The target is a histidinol-phosphatase from Spirochaetota, an enzyme of histidine biosynthesis, and the sequence used here may cover just one domain. Its binding site is made largely of loops, flanked by helices and strands, and mixes aromatic rings and prolines with acidic side chains.

Target sequence: MRRLSVRPALCIVVLVNISSYHTHTRLCKHASGVPSDYISQALKDGCSSLGFSDHCPYPDDSVWFGSRMACAQVPQYIAQVRDAQKTAPFPVHWGFECEWHPAFEGWYRDYLRAECGAEYLVYGSHWVGVNGDLLYIPDISDSTLLHRYADLTLEALQTGLYDFFAHPDLFLSGFLNMTDDVKAVCADIIDTAVEMKIPMEINGLGLQRPKIRGDSGMRSPYPVREFWEMAAARNAVIVCNSDAHRPEDVIASCKNAYEFAREIGIEPVDTGTALGFIR

The starting design, a 63-residue minibinder with three helices: MKKVVEIRLKFIEVMIKYYENGDEKALAAFQMFYPGLKTLEETIEKLEKRRDNLKKQLEEFDQ

In silico complex, binder last:
């Protein structure tokens, strides 16, 4: 196990060209700033490439109205990215963060990708529906719901619609003990992502959250060390992103994700490289 | 924009058809997007109202 403390002479932080492909804008109604604000911050903090992947709209604008743009705002989103591209001295790409629902395979493939021209899609699972309720994935803590989350996730990964899987360990916020059942679900998710060649994201936003008591001590709700050690042992492609909702986090949050990876001995792949935007 | 309304209408109709089939996946999924609705029938009714509104918007563009 790699020690958390490092001798000063061995603590030369590898200068990582910071790319991050999980970035929100004010259009999602719970983030701030427009793409150009994120470019300005990224220039100050050191950036090699940026991607915007705000929450996608759905055909019924009432669906999760409080957390995403409307369909009519997609041209505004694209125009704001185009404005940011004019001033950025590095590549800027764009797409959407999407949930999975079987009725929307054509929405993601034919509308978001083909018609709108989204360059990439991010699978960002936050909700599961059960028996008349909508449950927030970090609040799930029982075995039946664990397996429902697993089924949803495996189905989503197997579609091949998504270019990377955001915060795949978000659900461990509710599973504080790494039981054999929890580990089996982690392994199934990881093995499916590996089989489907889908990169998995160490997410920097979770590192800003209050720590919680896990079975190995205090930890972030996500990323979760044991999950990522399993992912590395299973040869997953691992990327780091900011999930920034404020311009000031766009690079800093991603640096925190890289530091988490370094501390556990994982060498992430640059997200732009993993997506094929960088040679 | 007329194109956006046309695309939304197309996919609202896909959703209605998906839920009308009433299979196990539809029963598991419908409340993910419509929390608080208790039945597929309520969800279909909401979507049909949305469909009709979009059809009215399209008529406005065709004038």
């Amino acid at each position: 196990m790699r020690r958390l403390s490092v001798r000063p002479a061995l603590c030369i932080v590898v200068l990582v060209n910071i790319s991050s492909y999980h970035t929100h804008t004010r259009l999602c109604k719970h983030a701030s700033g427009v793409p150009s604000d994120y470019i300005s911050q990224a220039l100050k903090d050191g950036c090699s490439s940026l991607g915007f992947s705000d929450h996608c709209p759905y055909p019924d604008d009432s669906v999760w109205f409080g957390s995403r743009m409307a369909c009519a705002q997609v041209p505004q989103y694209i125009a704001q990215v185009r404005d940011a591209q004019k001033t950025a001295p590095f590549p800027v790409h764009w797409g959407f963060e999407c949930e999975w629902h079987p009725a929307f395979e054509g929405w993601y493939r034919d509308y978001l990708r083909a018609e709108c021209g989204a360059e990439y899609l991010v699978y960002g699972s936050h909700w599961v529906g059960v028996n008349g309720d909508l449950l927030y994935i970090p609040d799930i803590s029982d075995s039946t719901l664990l397996h429902r989350y697993a089924d949803l996730t495996l189905e989503a990964l197997q579609t091949g619609l998504y270019d990377f899987f955001a915060h795949p360990d978000l659900f461990l916020s509710g599973f504080l003990n790494m039981t054999d059942d929890v580990k089996a679900v982690c392994a199934d998710i990881i093995d499916t992502a590996v089989e489907m060649k889908i990169p998995m994201e160490i997410n920097g936003l979770g590192l800003q959250r209050p720590k919680i008591r896990g079975d190995s001590g205090m930890r972030s709700p996500y990323p979760v060390r044991e999950f990522w050690e399993m992912a590395a042992a299973r040869n997953a492609v691992i990327v780091c992103n900011s999930d920034a909702h404020r311009p000031e986090d766009v690079i800093a949050s991603c640096k925190n994700a890289y530091e988490f990876a370094r501390e556990i001995g994982i060498e992430p792949v640059d997200t732009g490289t993993a997506l094929g935007f960088i040679r | 924009m007329k194109k956006v309304v046309e695309i939304r209408l197309k996919f609202i109709e896909v959703m209605i058809k998906y839920y009308e089939n009433g299979d196990e996946k539809a029963l598991a999924a419908f409340q993910m997007f419509y929390p608080g609705l208790k039945t597929l029938e309520e969800t279909i009714e909401k979507l049909e109202k949305r469909r009709d509104n979009l059809k009215k918007q399209l008529e406005e563009f065709d004038q």

Every structure and outcome described here is a computed prediction, and none is an experimental measurement.

The binder's first helix lies across two target loops, one running from Tyr58 to Trp64 and the other from Trp100 to Phe104. Its second helix and the following loop also reach the target's Gly132 and Leu134, while its third helix supplies a salt bridge to Asp60. Each trial makes one edit to the reference, meaning the best design so far, and is compared with it.

What happens with Lys46Glu? Lys46 sits in the binder's third helix and has no consistent contact with the target.

Result: The modelled interface deteriorates, and the variant cannot be placed reliably on the target. Charge is a plausible cause, since the edit puts a negative side chain near the loop carrying the target's Asp60 and Asp61.

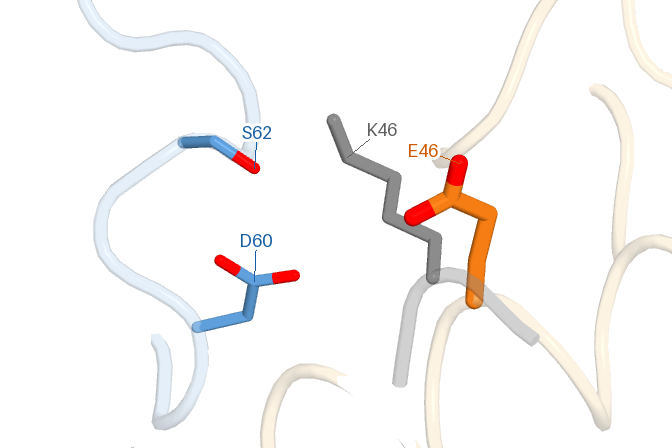
Lys46Glu near target Asp60 and Ser62, with the old side chain in gray, the new one in orange and target residues in blue. Each close-up shows one of several predicted models, with close polar atoms joined by dashes; the discussion ignores those that don't recur across predictions.

How does Met32Phe fare? Met32, in the binder's second helix, rests against the target's Trp64.

Result: With phenylalanine, the modelled interface deteriorates. The binding geometry becomes uncertain, so there are no new contacts to interpret. A rigid ring may be unable to follow a contour that flexible methionine can.

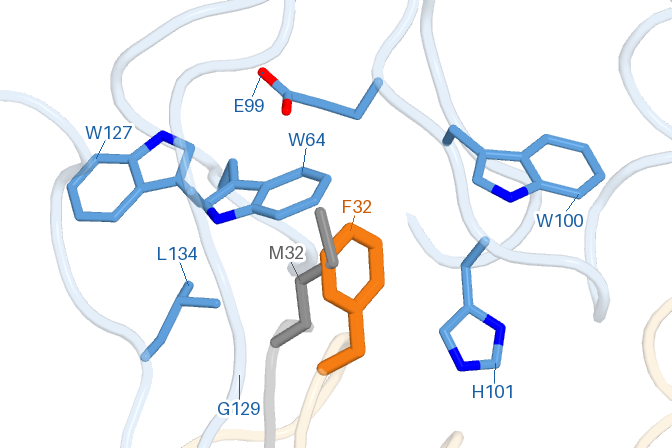
Met32Phe among target residues including Trp64, His101, Trp127 and Leu134.

What does Tyr18Ile do? From the binder's first helix, Tyr18 lies against the target's His101, Pro102 and Ala103.

Result: The modelled interface deteriorates, leaving no dependable arrangement of the two chains. Isoleucine is hydrophobic, but it probably lacks the reach and flat face needed to cover this loop.

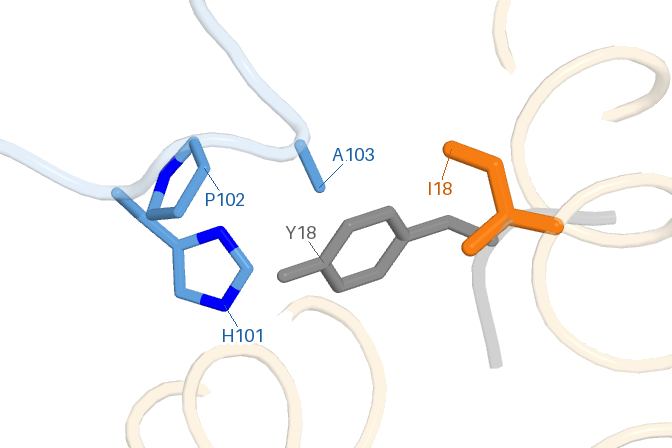
Tyr18Ile beside target His101, Pro102 and Ala103.

What about Phe11Leu? Phe11, also in the binder's first helix, nestles against the target's Pro59, Gly106 and Trp107.

Result: Here the modelled interface deteriorates sharply, and the binder's position is in doubt. The original ring spans two separate stretches of the target, a gap that the smaller leucine may fill poorly.

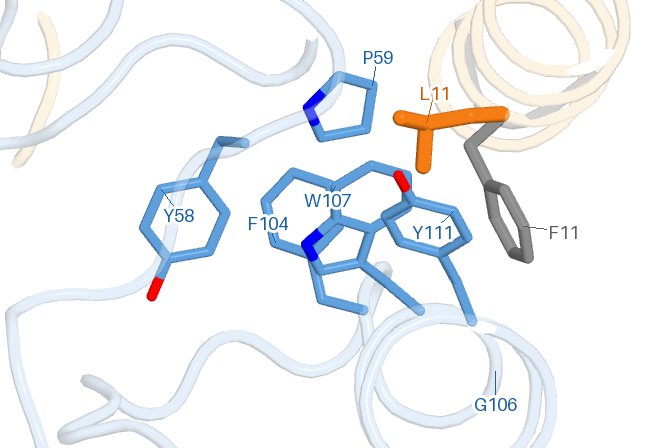
Phe11Leu, laid onto the earlier design's pose, with target residues including Pro59, Gly106, Trp107 and Tyr111.

What follows from Lys46Arg? This edit keeps the positive charge at a binder position where lysine has no regular target partner.

Result: The modelled interface is essentially unchanged, so the reference keeps lysine. Arginine just grazes the target's Ser62. Taken with the glutamate edit, this suggests that charge matters more here than the exact shape of the side chain.

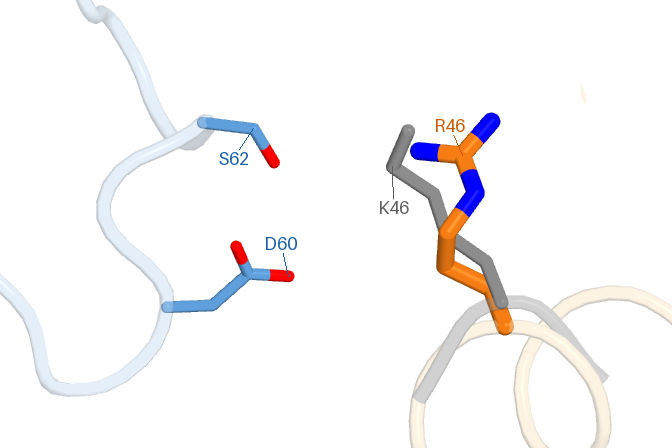
Lys46Arg near target Asp60 and Ser62.

How does the design respond to Tyr34Arg? Tyr34, in the loop after the binder's second helix, hydrogen-bonds to the target's Asp60 and leans on both Asp60 and Val63.

Result: The modelled interface deteriorates, with no trustworthy placement for the variant. Arginine could in principle pair with aspartate, but it seems a poor substitute for tyrosine's combination of a ring for packing and a hydroxyl for hydrogen bonding.

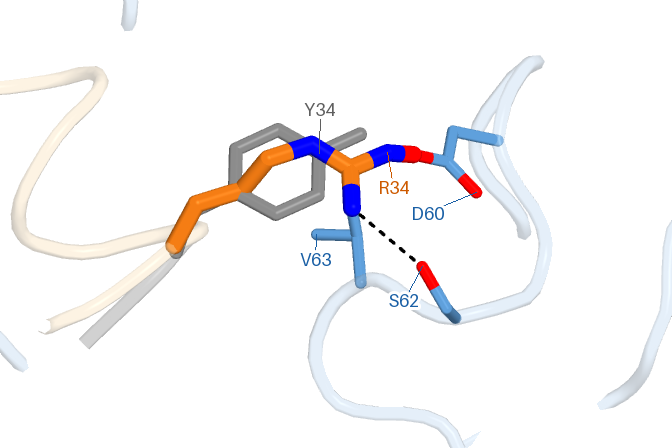
Tyr34Arg with target Asp60, Ser62 and Val63.

What happens with Phe11His? The binder ring that meets the target's Pro59, Gly106 and Trp107 becomes smaller and more polar.

Result: The modelled interface deteriorates severely, and no convincing complex emerges. Since neither leucine nor histidine stands in for phenylalanine, the position probably needs a ring that is both large and nonpolar.

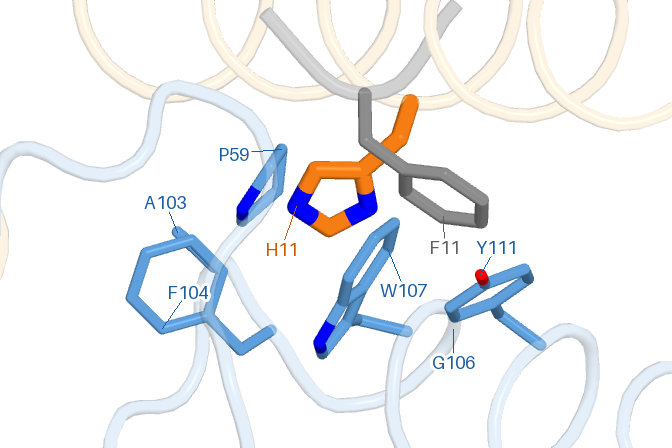
Phe11His among target residues including Pro59, Phe104, Gly106 and Trp107.

What does Phe30Ala do? Phe30 belongs to the binder's second helix and makes no lasting contact with the target.

Result: The modelled interface improves greatly, and this variant becomes the reference, carrying Ala30 forward. Ala30 only brushes the target's His101, but its binder neighbor Ala29 now rests on the target's Pro102. Removing the bulky ring may let the helix settle better against this loop, which would make the benefit mostly indirect.

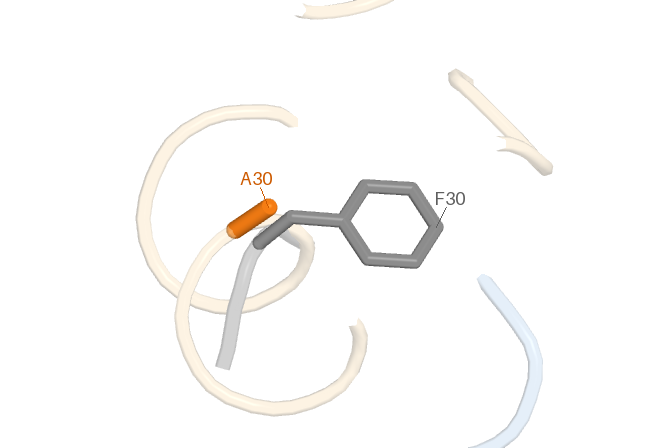
Phe30Ala, with no target residue close enough to be drawn.

How does Arg8Trp fare? Arg8, in the binder's first helix, forms a salt bridge with the target's Asp61, hydrogen-bonds to the backbone of Pro59 and lies along Pro59 and Cys71.

Result: Against the new reference, the modelled interface deteriorates sharply, and the binder's placement becomes unreliable. Tryptophan has no charge to offer the aspartate, and its broad rings may not suit a space occupied by slender arginine.

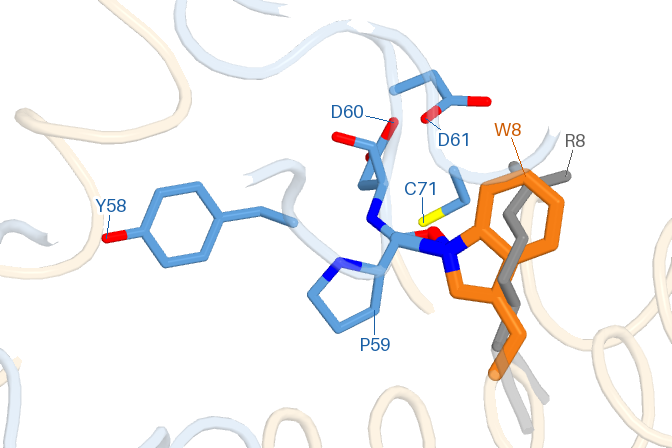
Arg8Trp with target residues including Pro59, Asp61 and Cys71.

What about Ile12Val? The edit removes one carbon from a side chain in the binder's first helix that touches the target's Pro59 and Asp60.

Result: The modelled interface deteriorates greatly. Valine scarcely reaches Pro59. Elsewhere, the binder's Gln31 gains contacts with the target's Gly129 and Asn131, including a hydrogen bond to the Asn131 backbone, but these do not compensate. Isoleucine's extra length appears important for a close fit.

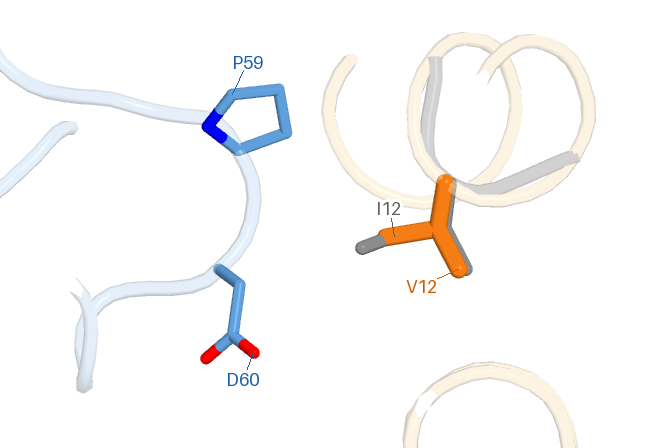
Ile12Val beside target Pro59 and Asp60.

What follows from Tyr18Ser? In the current reference, the binder's Tyr18 covers the target's Pro102 and Ala103.

Result: With serine, the modelled interface deteriorates steeply. Ser18 makes only a glancing contact with Ala103, and the binder's Ala29 loses its contact with Pro102. The binder's Gln31 gains the same contacts as in the previous trial. Serine keeps a hydroxyl, so the missing ring is the likely problem.

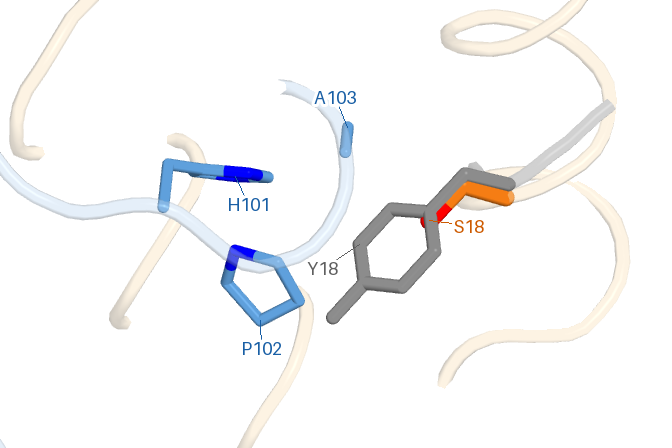
Tyr18Ser next to target His101, Pro102 and Ala103.

How does the design respond to Met15Tyr? Met15 lies between Phe11 and Tyr18 along the binder's first helix and touches the target's Phe104.

Result: The modelled interface deteriorates. Tyrosine keeps the contact with Phe104 and also reaches the target's Pro59 and Ala103, so touching more of the target is no guarantee of a better fit. The ring may crowd a place where the helix needs to sit close.

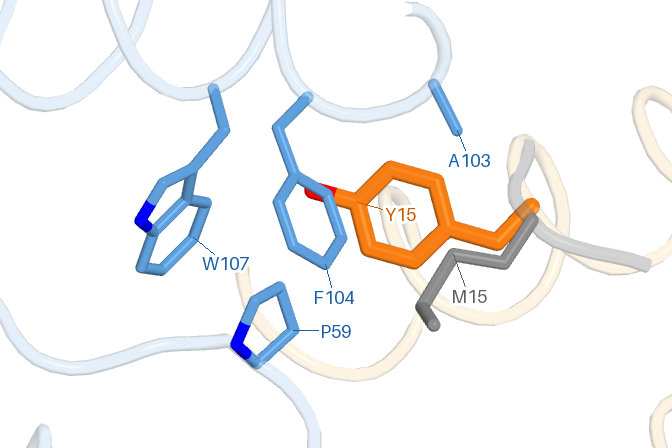
Met15Tyr with target Pro59, Ala103, Phe104 and Trp107.

What happens with Tyr18Arg? A long, charged side chain replaces the binder ring that lies over the target's Pro102 and Ala103.

Result: The modelled interface deteriorates severely, and where the binder sits is unclear. Length alone seems insufficient, perhaps because proline and alanine offer a nonpolar surface with no charge for arginine to pair with.

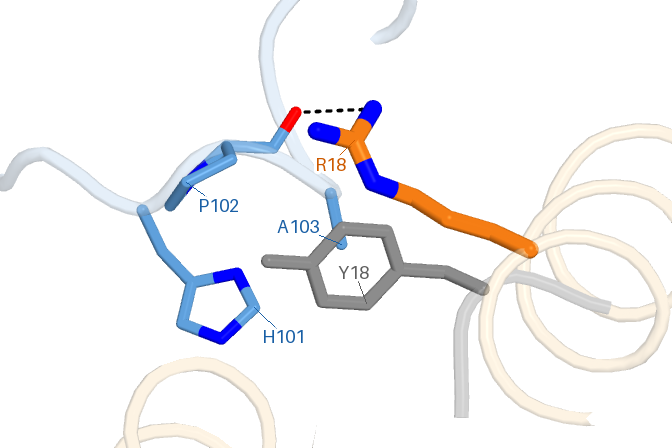
Tyr18Arg near target His101, Pro102 and Ala103.

What does Tyr18Asn do? This time a short, neutral amide replaces the binder ring facing the target's Pro102 and Ala103.

Result: Again the modelled interface deteriorates sharply. Asn18 only skims Ala103, while the binder's Ala29 and Val4 lose their contacts with the target's Pro102 and Cys71, respectively. Val4 is several turns away, which hints that the tyrosine ring helps seat the whole helix.

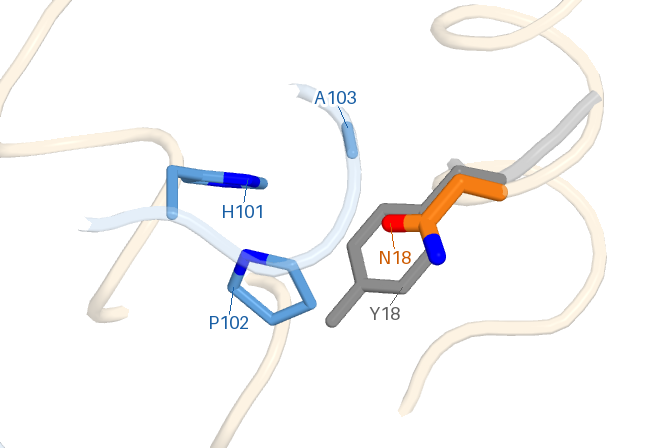
Tyr18Asn alongside target His101, Pro102 and Ala103.

How does Met32Trp fare? In the reference, the binder's Met32 lies against the target's Trp64 and hydrogen-bonds to it through its own backbone.

Result: The modelled interface deteriorates greatly. Yet Trp32 touches the target's Tyr58, Trp64, Glu99, His101, Phe104, Trp127, Val128 and Leu134, and hydrogen-bonds to the Trp127 backbone. Next door, the binder's Phe33 trades a contact with the target's His101 for one with Asp60. These contacts alone do not explain the loss. As phenylalanine also fares worse at position 32, a bulky ring there may disturb how its neighbors fit.

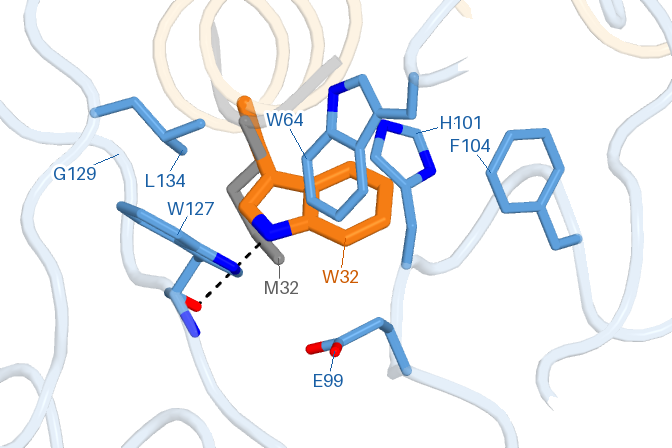
Met32Trp among target residues including Trp64, His101, Phe104, Trp127 and Leu134.

What about Arg8His? A shorter, mostly neutral ring replaces the binder arginine that pairs with the target's Asp61 and contacts Pro59 and Cys71.

Result: The modelled interface deteriorates steeply. Histidine keeps the packing and hydrogen bond with Pro59 but loses the salt bridge and the Cys71 contact. The binder's Val4 also leaves Cys71, and its Ile12 leaves the target's Pro59 and Asp60, although its Ile7 gains a contact with the target's Trp107. Both edits at position 8 suggest that arginine's charge and reach help anchor this helix.

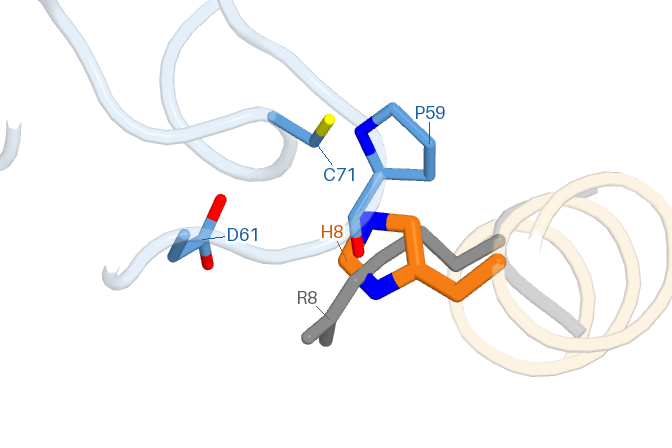
Arg8His with target Pro59, Asp61 and Cys71.

What follows from Met15Ala? The binder side chain that touches the target's Phe104 is shortened to a methyl group.

Result: The modelled interface improves, and the variant becomes the reference. Ala15 still contacts Phe104. Set beside the tyrosine edit, this suggests that space is tight here and that a small side chain makes the contact without crowding. Alanine's preference for helices may also help.

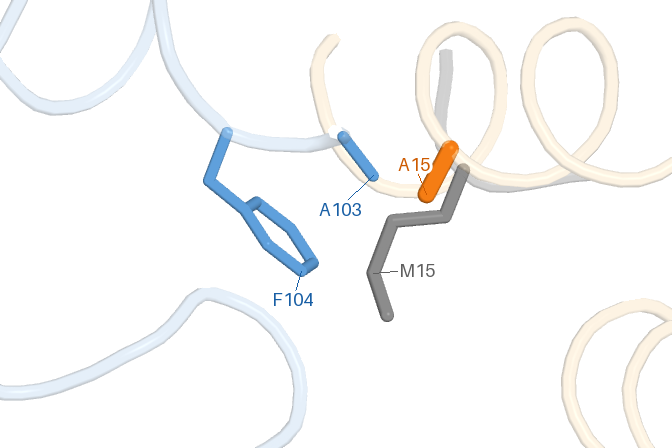
Met15Ala beside target Ala103 and Phe104.

The best design of the series carries Phe30Ala and Met15Ala. Its modelled interface improves greatly on that of the starting design and is predicted with confidence.

Final sequence: MKKVVEIRLKFIEVAIKYYENGDEKALAAAQMFYPGLKTLEETIEKLEKRRDNLKKQLEEFDQ

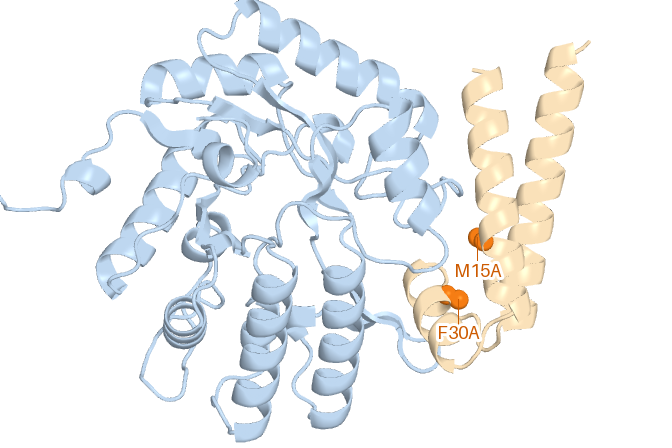
The whole final complex, with the target in pale blue, the binder in pale orange and the side chains from Met15Ala and Phe30Ala as orange spheres.

For this target, the predictions favor a first helix with a long, positive Arg8 to pair with the target's Asp61, a large, nonpolar Phe11 against Pro59 and Trp107, a full-length Ile12 against Pro59 and Asp60, and an aromatic Tyr18 over Pro102 and Ala103. Further along the binder, they favor flexible Met32 against the target's Trp64 and Leu134, and Tyr34 for its ring and its hydrogen bond to the target's Asp60. The binder's Phe33 also packs broadly, and its Lys3, Lys25 and Arg50 form salt bridges with the target's Glu115, Glu155 and Asp60, respectively, though no trial tests these positions.

Around those contacts, the predictions favor small alanines at binder positions 15 and 30, and either lysine or arginine at 46. They count against a negative charge at 46, bulky rings at 15, 30 and 32, and smaller side chains at 8, 11, 12 and 18. The best predicted fit keeps the long and aromatic side chains that meet the target's loops and trims nearby bulk that seems to get in their way.